An antibody Fv against a DUF6429 domain-containing protein

The surface that this antibody covered had an acidic stretch, a hydrophobic patch on a helix, and a loop carrying a lysine and a histidine. It belonged to a DUF6429 domain-containing protein from unclassified Parabacteroides.

The target sequence: MKTIDEVKRDLTLILLYLNSWEEQAHVPYRRSWKGYDFDDIDKLIEQEFISGKHTSKSISFYEEGIAKAKELAKEYGIEV

The starting Fv: VH: QVQLVQSGAEVKKPGASVKVSCKASGYTFTDFLIHWVRQAPGQRLEWMGWIRIKTDTTKYSQKFQGRVTITRDTSASTAYMELSSLRSEDTAVYYCAGSVPLYILTFYIDYWGQGTLVTVSS VL: DIQMTQSPSTLSASVGDRVTITCRASQSIIDYLAWYQQKPGKAPKLLIYDATTLQSGVPSRFSGSGSGTEFTLTISSLQPDDFATYYCQQYFRTRVTFGQGTKVEIK

Structure prediction before any mutation:
């Protein structure tokens, strides 16, 4: 059974993906605004799902992060 | 002010292990991300790995995977690096180095320890 | 591993010169690039992070530029305190690699 903190982190990664966009001139192409709890953002960075900087309003997805967001969305009954 | 203070110089024989300590102060210890970086005489800086104190999560350079172990003791505000199966080419200054994230975890290095010379001689 | 290659390896310059050091990554690191200054017998000192952001307390004659695979550290007017070895460091994807260093010597 997942803890509330684990669920919050799962939902954070899902929301980052659902609100993401592709920016052709940017690598990695898929980006999202980072307006979420910073402890959750930091854990997702540590897990190498996303990258981020304190000086940027957005994060970038790694391929592994996109795959994980889709997996978690399915687990939570969300069509992506 | 953030400080990283390392244990003293060591002389070791080939095949031995060394454990270097790094005491952190001036900020909440659990918020530190601590790297270990070495520099052989006249050589480049060489990253060995990091530990995120809050989560006890480590990442190791492929070169050192299997020989290096990075740990922490939160009650002593101290991180440790242990390098096993020492060889003469492991003679270097070993730095602990770190960052304290303001908002987001980052992997560039703000703070450096004074360095610990480890000499491996037969 | 992402390889970081600096050029030149050694650079001779006079006080007042404009100095340019380059760092090339083997693959795109976006702007996850830091520059360090190291003097003999001392630990490195952070100069620039995120490719272009000057660390607090670092003189404004230091600047960084670049993104992707090629990065430049510039010292606009070299001072006596600036004779040192400079390292670039990538930190893309939680892993770290340093360049081999560029030694800036007095001409």
């Amino acid at each position: 059974m997942k803890t509330i903190d684990e669920v919050k982190r799962d939902l954070t990664l899902i929301l980052l993906y659902l609100n993401s966009w592709e920016e052709q001139a940017h690598v990695p192409y898929r980006r999202s605004w980072k307006g979420y709890d910073f402890d959750d953002i930091d854990k997702l960075i540590e897990q190498e799902f996303i990258s981020g900087k304190h000086t940027s309003k957005s994060i970038s997805f790694y391929e592994e992060g996109i795959a994980k967001a889709k997996e978690l969305a399915k687990e939570y009954g969300i069509e992506v | 002010q953030v400080q990283l203070v390392q244990s003293g110089a060591e002389v070791k024989k080939p095949g031995a292990s060394v454990k270097v300590s790094c005491k952190a102060s001036g900020y909440t210890f659990t918020d530190f991300l601590i790297h270990w970086v070495r520099q052989a005489p006249g050589q480049r800086l060489e990253w060995m790995g990091w530990i995120r104190i809050k989560t006890d999560t480590t990442k190791y350079s492929q070169k050192f995977q299997g020989r290096v172990t990075i740990t922490r003791d939160t009650s002593a505000s101290t991180a440790y690096m242990e390098l096993s199966s020492l060889r003469s080419e492991d003679t270097a200054v070993y730095y602990c180095a770190g960052s304290v994230p303001l908002y987001i975890l980052t992997f560039y290095i703000d703070y450096w320890g004074q360095g610990t010379l480890v000499t491996v001689s037969s | 591993d992402i390889q970081m290659t600096q050029s030149p390896s050694t650079l001779s310059a006079s006080v007042g010169d404009r100095v340019t050091i380059t760092c090339r990554a083997s693959q795109s690191i976006i702007d996850y690039l830091a520059w360090y200054q190291q003097k003999p017998g001392k630990a490195p000192k952070l100069l620039i992070y995120d490719a272009t952001t000057l660390q607090s307390g670092v003189p404004s004659r230091f600047s960084g530029s670049g993104s992707g695979t090629e990065f430049t550290l510039t010292i606009s007017s070299l001072q006596p305190d600036d004779f040192a070895t400079y390292y670039c460091q990538q930190y893309f994807r939680t892993r770290v690699t340093f360049g081999q260093g560029t030694k800036v010597e007095i001409k």

Binder residues are marked VH or VL, and all others are the target's. Numbering is sequential along each chain and follows no antibody scheme. Each variant was compared with the reference, the best design up to that point. All structures and outcomes were computed, and only experiments could confirm them.

1. We began with tryptophan in place of both VH Tyr108 and VL Arg93, and the variant ranked far lower. The arginine, in CDR-L3, had formed salt bridges with Glu48 and Glu64 and rested against Tyr62, while the CDR-H3 tyrosine only grazed His54. The variant could not be placed reliably on the target. Losing the salt bridges was a plausible cause, although neither mutation was tested alone.

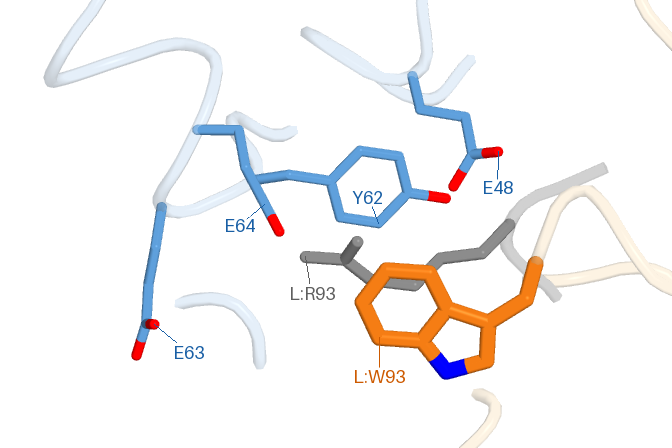
Tryptophan (orange) in place of VL Arg93 (gray), overlaid on the reference pose, with target Glu48, Tyr62, Glu63 and Glu64 in blue. The close-ups each come from a single predicted structure, whose polar contacts are dashed; the discussion ignores those that don't recur across predictions.

2. Arginine in place of VH Ile104 was inferior by the score. This CDR-H3 isoleucine had nestled among Phe38, Ile41, Ile45, Gly52 and Lys53. Arginine gained a salt bridge to Asp42, but it left Phe38 and Ile45 and brought its positive charge close to Lys34. Repulsion and poorer hydrophobic packing probably outweighed the new bridge.

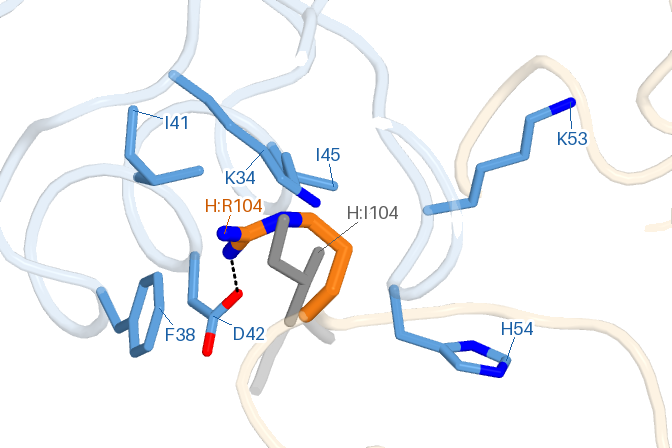
Arginine in place of VH Ile104, with target Lys34, Phe38, Ile41, Asp42 and Ile45.

3. With methionine in place of VH Leu105 and threonine in place of VL Arg93, the design ranked much lower. The leucine had lain against Asp42, Ile45 and Glu46, its backbone hydrogen-bonded to Asp42. No trustworthy arrangement of the complex emerged. Suspicion again fell on the arginine's lost salt bridges, but methionine could not be cleared.

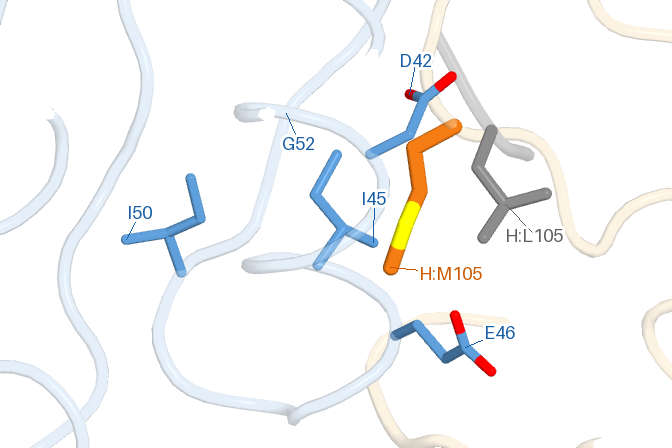
Methionine in place of VH Leu105, overlaid on the reference pose, with target Asp42, Ile45 and Glu46.

4. Phenylalanine in place of VH Ile104, together with valine in place of VH Leu105, ranked lower. Phenylalanine reached Lys34 and made a backbone hydrogen bond to His54, but lost Phe38. Valine kept the backbone bond to Asp42 yet fell short of Glu46, which also traded packing against VH Thr57 for VL Thr94. Either mutation may have loosened the fit against the helix.

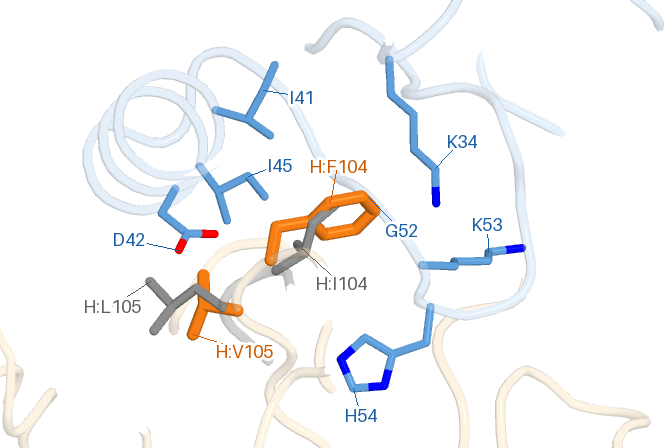
Phenylalanine in place of VH Ile104 and valine in place of VH Leu105, with target Lys34, Asp42, Ile45 and His54.

5. Alanine in place of VH Leu105 was far inferior by the score. The leucine had spanned Asp42, Ile45 and Glu46, and with only a methyl group there, the model found no convincing way to seat the antibody. Since alanine retained the same backbone, the result suggested that side-chain coverage of the helix mattered.

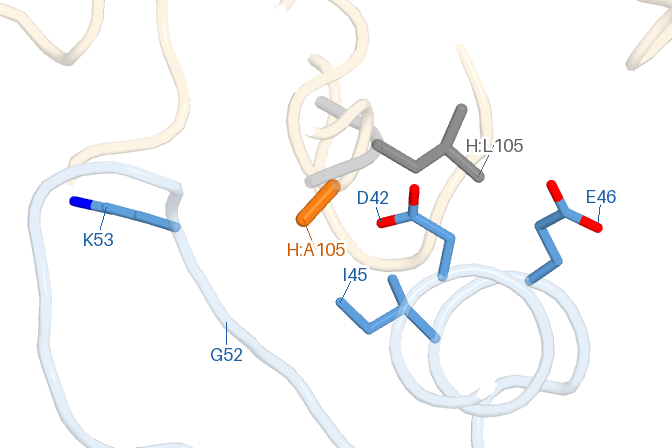
Alanine in place of VH Leu105, with target Asp42, Ile45 and Glu46.

6. Tyrosine in place of VH Leu105 ranked far higher and became the reference. It preserved the backbone bond to Asp42 and the packing against Asp42, Ile45 and Glu46, and it added a hydrogen bond to Glu46. VL Thr94 also came to touch Ile45. A broad ring tipped with a hydroxyl seemed well suited to a spot where a hydrophobic residue lay between acids.

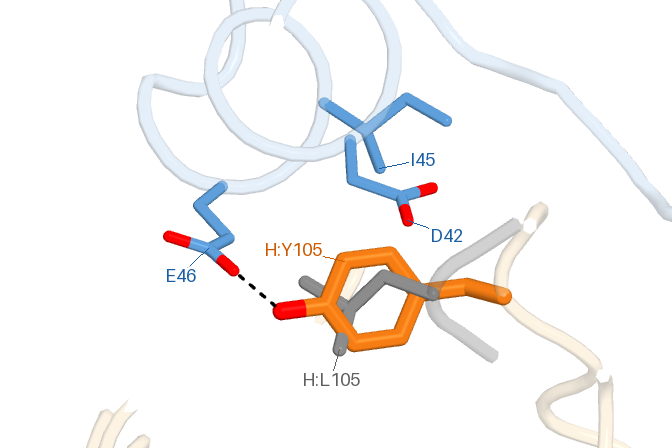
Tyrosine in place of VH Leu105, with target Asp42, Ile45 and Glu46.

7. Aspartate in place of VH Thr106 left the ranking about level and was not kept. The threonine had only brushed His54, whereas aspartate leaned on it and hydrogen-bonded to its backbone. The added contact brought no evident gain, perhaps because a carboxylate is costly to draw out of water.

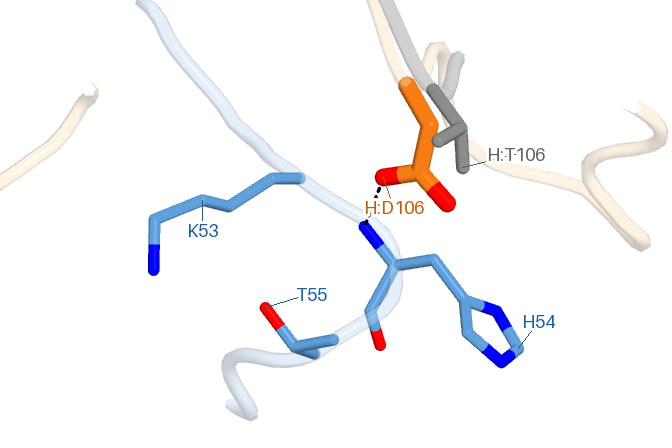
Aspartate in place of VH Thr106, with target Lys53, His54 and Thr55.

8. Next came serine in place of VL Tyr91, which ranked far lower. This CDR-L3 tyrosine had scarcely reached Lys53, and serine held no lasting contact. Nearby, VH Lys59 and VL Arg95 gained salt bridges to Glu48, while VL Thr94 stopped packing against it. Direct contacts did not explain so large a drop; the ring may have supported the surrounding binder loops.

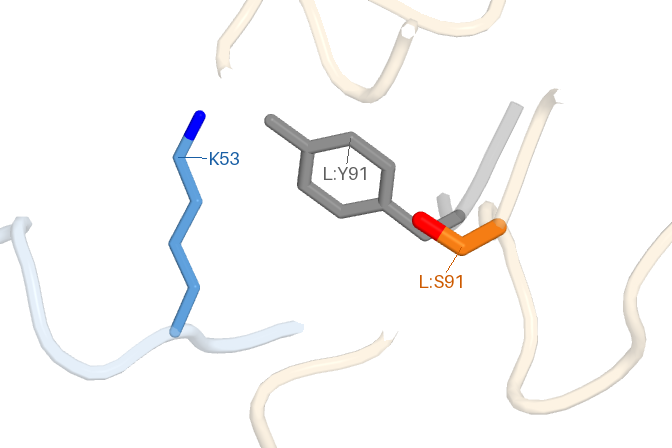
Serine in place of VL Tyr91, with target Lys53.

9. Asparagine in place of VH Ser99, with histidine in place of VH Pro101, was superior by the score, and both entered the reference. Neither original CDR-H3 residue had touched the target consistently. Asparagine still did not, histidine just grazed His54, and VH Lys59 gained a salt bridge to Glu48. A change in loop shape was possible, but neither mutation could be credited alone.

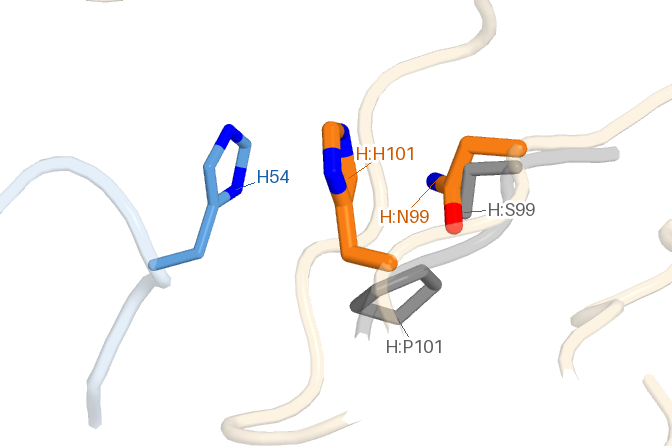
Asparagine in place of VH Ser99 and histidine in place of VH Pro101, with target His54.

10. The variant with tyrosine in place of VH Phe107 and phenylalanine in place of VH Tyr108 ranked much lower. VH Phe107 had rested on Ile45, and VH Tyr108 had lightly touched His54 and Thr55. Although only a hydroxyl had moved between neighbouring rings, no dependable complex was predicted. It may have been unwelcome beside Ile45, missed at its old position, or both.

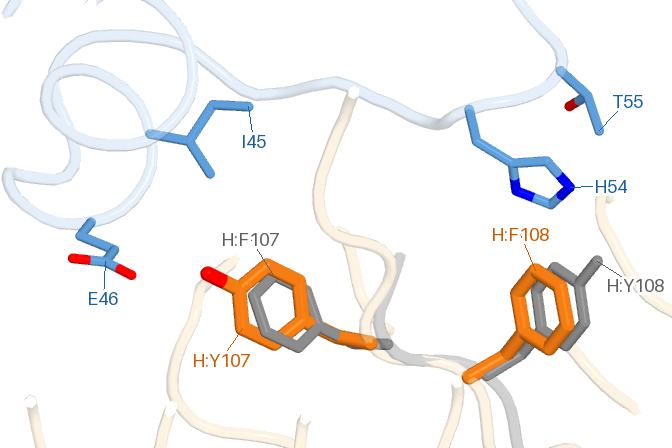
Tyrosine in place of VH Phe107 and phenylalanine in place of VH Tyr108, with target Ile45, His54 and Thr55.

11. Tryptophan in place of VL Tyr32 proved greatly inferior by the score. The CDR-L1 tyrosine had lain along Ser51, Gly52 and Lys53, hydrogen-bonding to Ser51 and to the Gly52 backbone. Tryptophan kept the packing and lost both bonds, which suggested that this loop needed the hydroxyl as well as a ring.

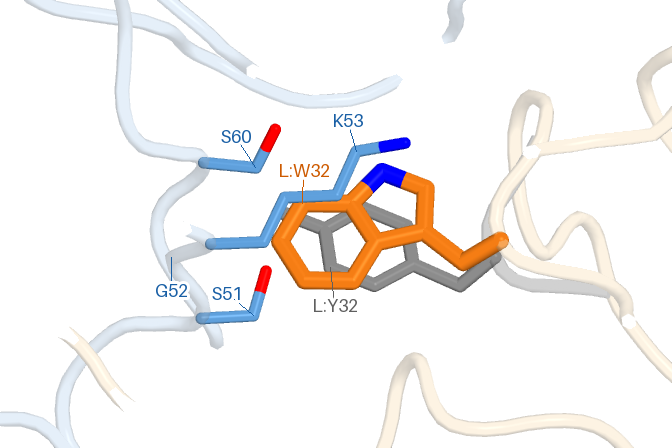
Tryptophan in place of VL Tyr32, with target Ser51, Gly52 and Lys53.

12. With asparagine in place of VH Thr55, in CDR-H2, the ranking was essentially unchanged, and the reference stood. A glancing contact with Glu46 became a hydrogen bond. That glutamate already had a partner in the reference's VH Tyr105, so another may have been worth little.

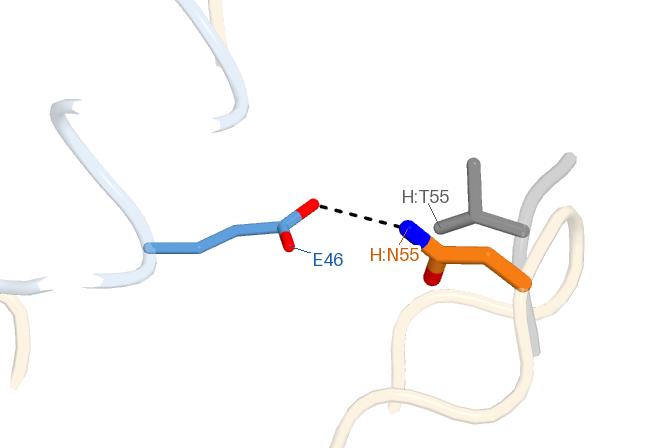
Asparagine in place of VH Thr55, with target Glu46.

13. Histidine in place of VL Asp50 ranked far lower. Like the CDR-L2 aspartate, histidine touched Lys53 and hydrogen-bonded to the target's Thr55, but it could not supply the salt bridge to Lys53. The missing charge was the likeliest cause, though other contacts also slipped, including the bond from VH Tyr105 to Glu46.

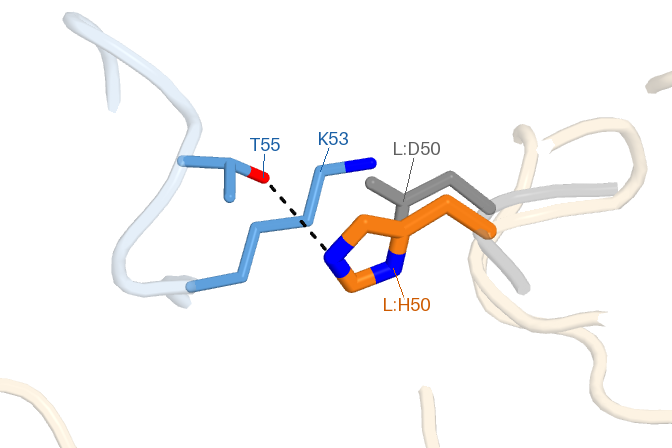
Histidine in place of VL Asp50, with target Lys53 and Thr55.

14. By the score, leucine in place of VL Asp31 was far inferior. This CDR-L1 aspartate had also formed a salt bridge with Lys53, and with leucine the antibody's placement became uncertain. A similarly sized hydrocarbon apparently could not stand in for an acid beside that lysine.

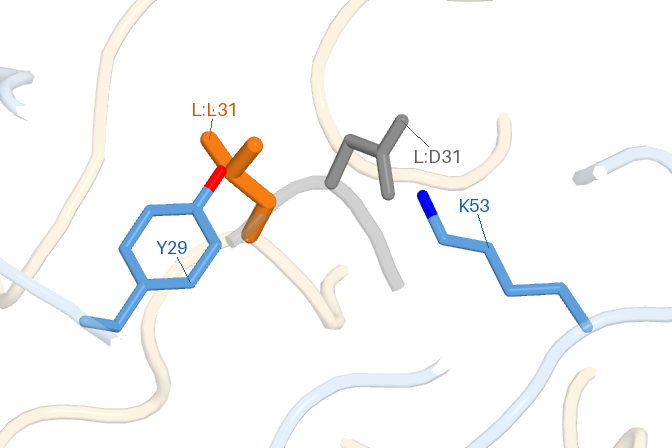
Leucine in place of VL Asp31, with target Tyr29 and Lys53.

15. Alanine in place of VL Phe92 ranked much lower. The backbone hydrogen bond to Tyr62 survived, but the ring's packing against Ser51 and Tyr62 vanished. Neighbouring CDR-L3 residues picked up contacts, while VH Tyr105 lost its hold on Ile45 and its bond to Glu46. The ring probably helped to seat both chains.

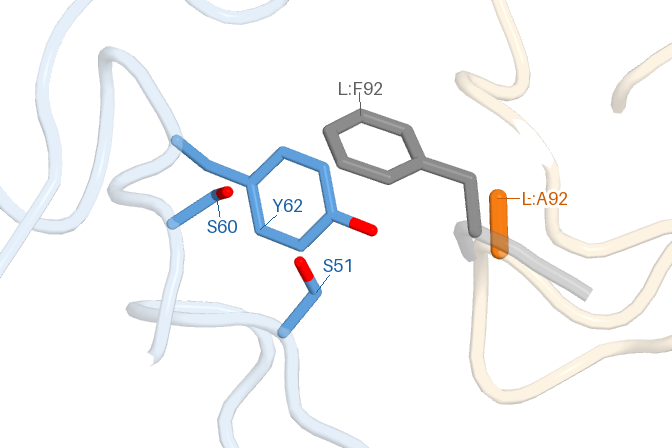
Alanine in place of VL Phe92, with target Ser51, Ser60 and Tyr62.

16. Serine in place of VH Lys54 roughly tied with the reference and was not carried forward. The CDR-H2 lysine had formed a salt bridge with Asp39, whereas serine made no persistent contact. That bridge seemed dispensable, although new hydrogen bonds from VH Lys59 to the Glu46 backbone and from the VL Phe92 backbone to Ser51 may have compensated.

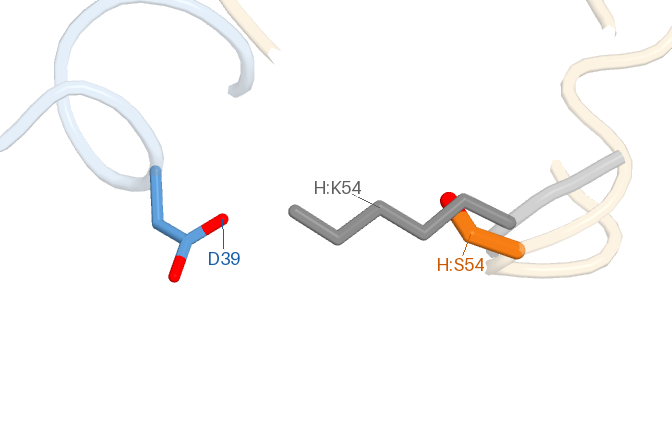
Serine in place of VH Lys54, with target Asp39.

17. Asparagine in place of VH Arg52 gave a far inferior score. The arginine, also in CDR-H2, had pressed against Asp42 and formed a salt bridge with it. The shorter, neutral asparagine hydrogen-bonded to Glu46 instead, and VL Thr94 left Ile45. The new bond was apparently a poor exchange for a charge partner at Asp42.

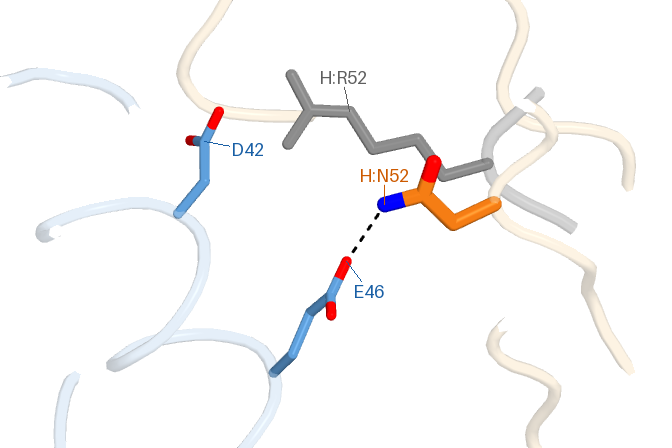
Asparagine in place of VH Arg52, with target Asp42 and Glu46.

18. With arginine in place of VH Thr106, the design ranked far lower. In this reference, the threonine lay against His54 and hydrogen-bonded to its backbone. Arginine still touched and bonded to His54, but no longer to its backbone, and packing was lost between VH Ile104 and Lys34 and between VL Tyr32 and Ser51. Because aspartate had been tolerated earlier, bulk or positive charge near Lys53 seemed the likely problem.

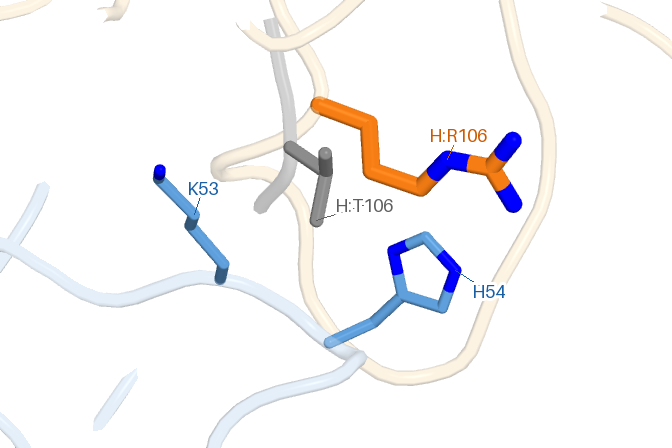
Arginine in place of VH Thr106, with target Lys53 and His54.

The best design was variant 9, which carried asparagine in place of VH Ser99, histidine in place of VH Pro101 and tyrosine in place of VH Leu105. It ranked far higher than the start, and its interface was predicted with confidence.

Its sequence: VH: QVQLVQSGAEVKKPGASVKVSCKASGYTFTDFLIHWVRQAPGQRLEWMGWIRIKTDTTKYSQKFQGRVTITRDTSASTAYMELSSLRSEDTAVYYCAGNVHLYIYTFYIDYWGQGTLVTVSS VL: DIQMTQSPSTLSASVGDRVTITCRASQSIIDYLAWYQQKPGKAPKLLIYDATTLQSGVPSRFSGSGSGTEFTLTISSLQPDDFATYYCQQYFRTRVTFGQGTKVEIK

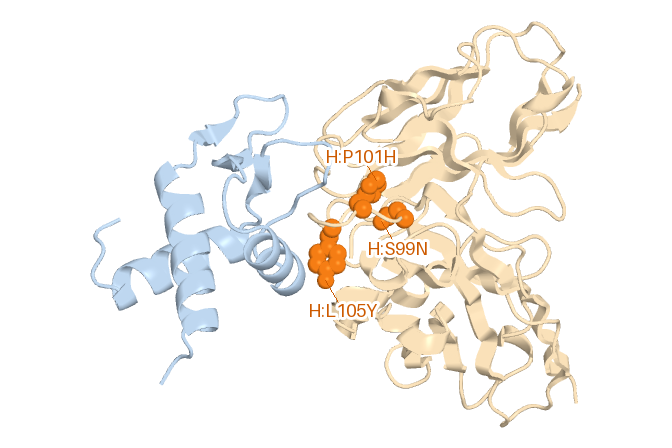
The whole final complex, with the target pale blue, the binder pale orange and the side chains that differ from the start as orange spheres.

So what did this target want? On the helix, the predictions favored hydrophobic isoleucine at VH 104 and tyrosine at VH 105, covering Ile45 and bonding to Glu46, with VH Arg52 pairing with Asp42. Along the target's loop, they favored acids at VL 31 and VL 50 for Lys53, a hydrogen-bonding tyrosine at VL 32, and a small polar residue at VH 106. In CDR-L3, they preferred aromatic rings at VL 91 and VL 92.

Support for VL Arg93 beside Glu48 and Glu64, for VH Phe107 with VH Tyr108, and for VH Asn99 with VH His101 came only from paired mutations. For predicted binding, the changes to avoid were arginine at VH 104 or VH 106, a tiny side chain at VH 105, VL 91 or VL 92, and removal of the charge partners of Lys53 or Asp42.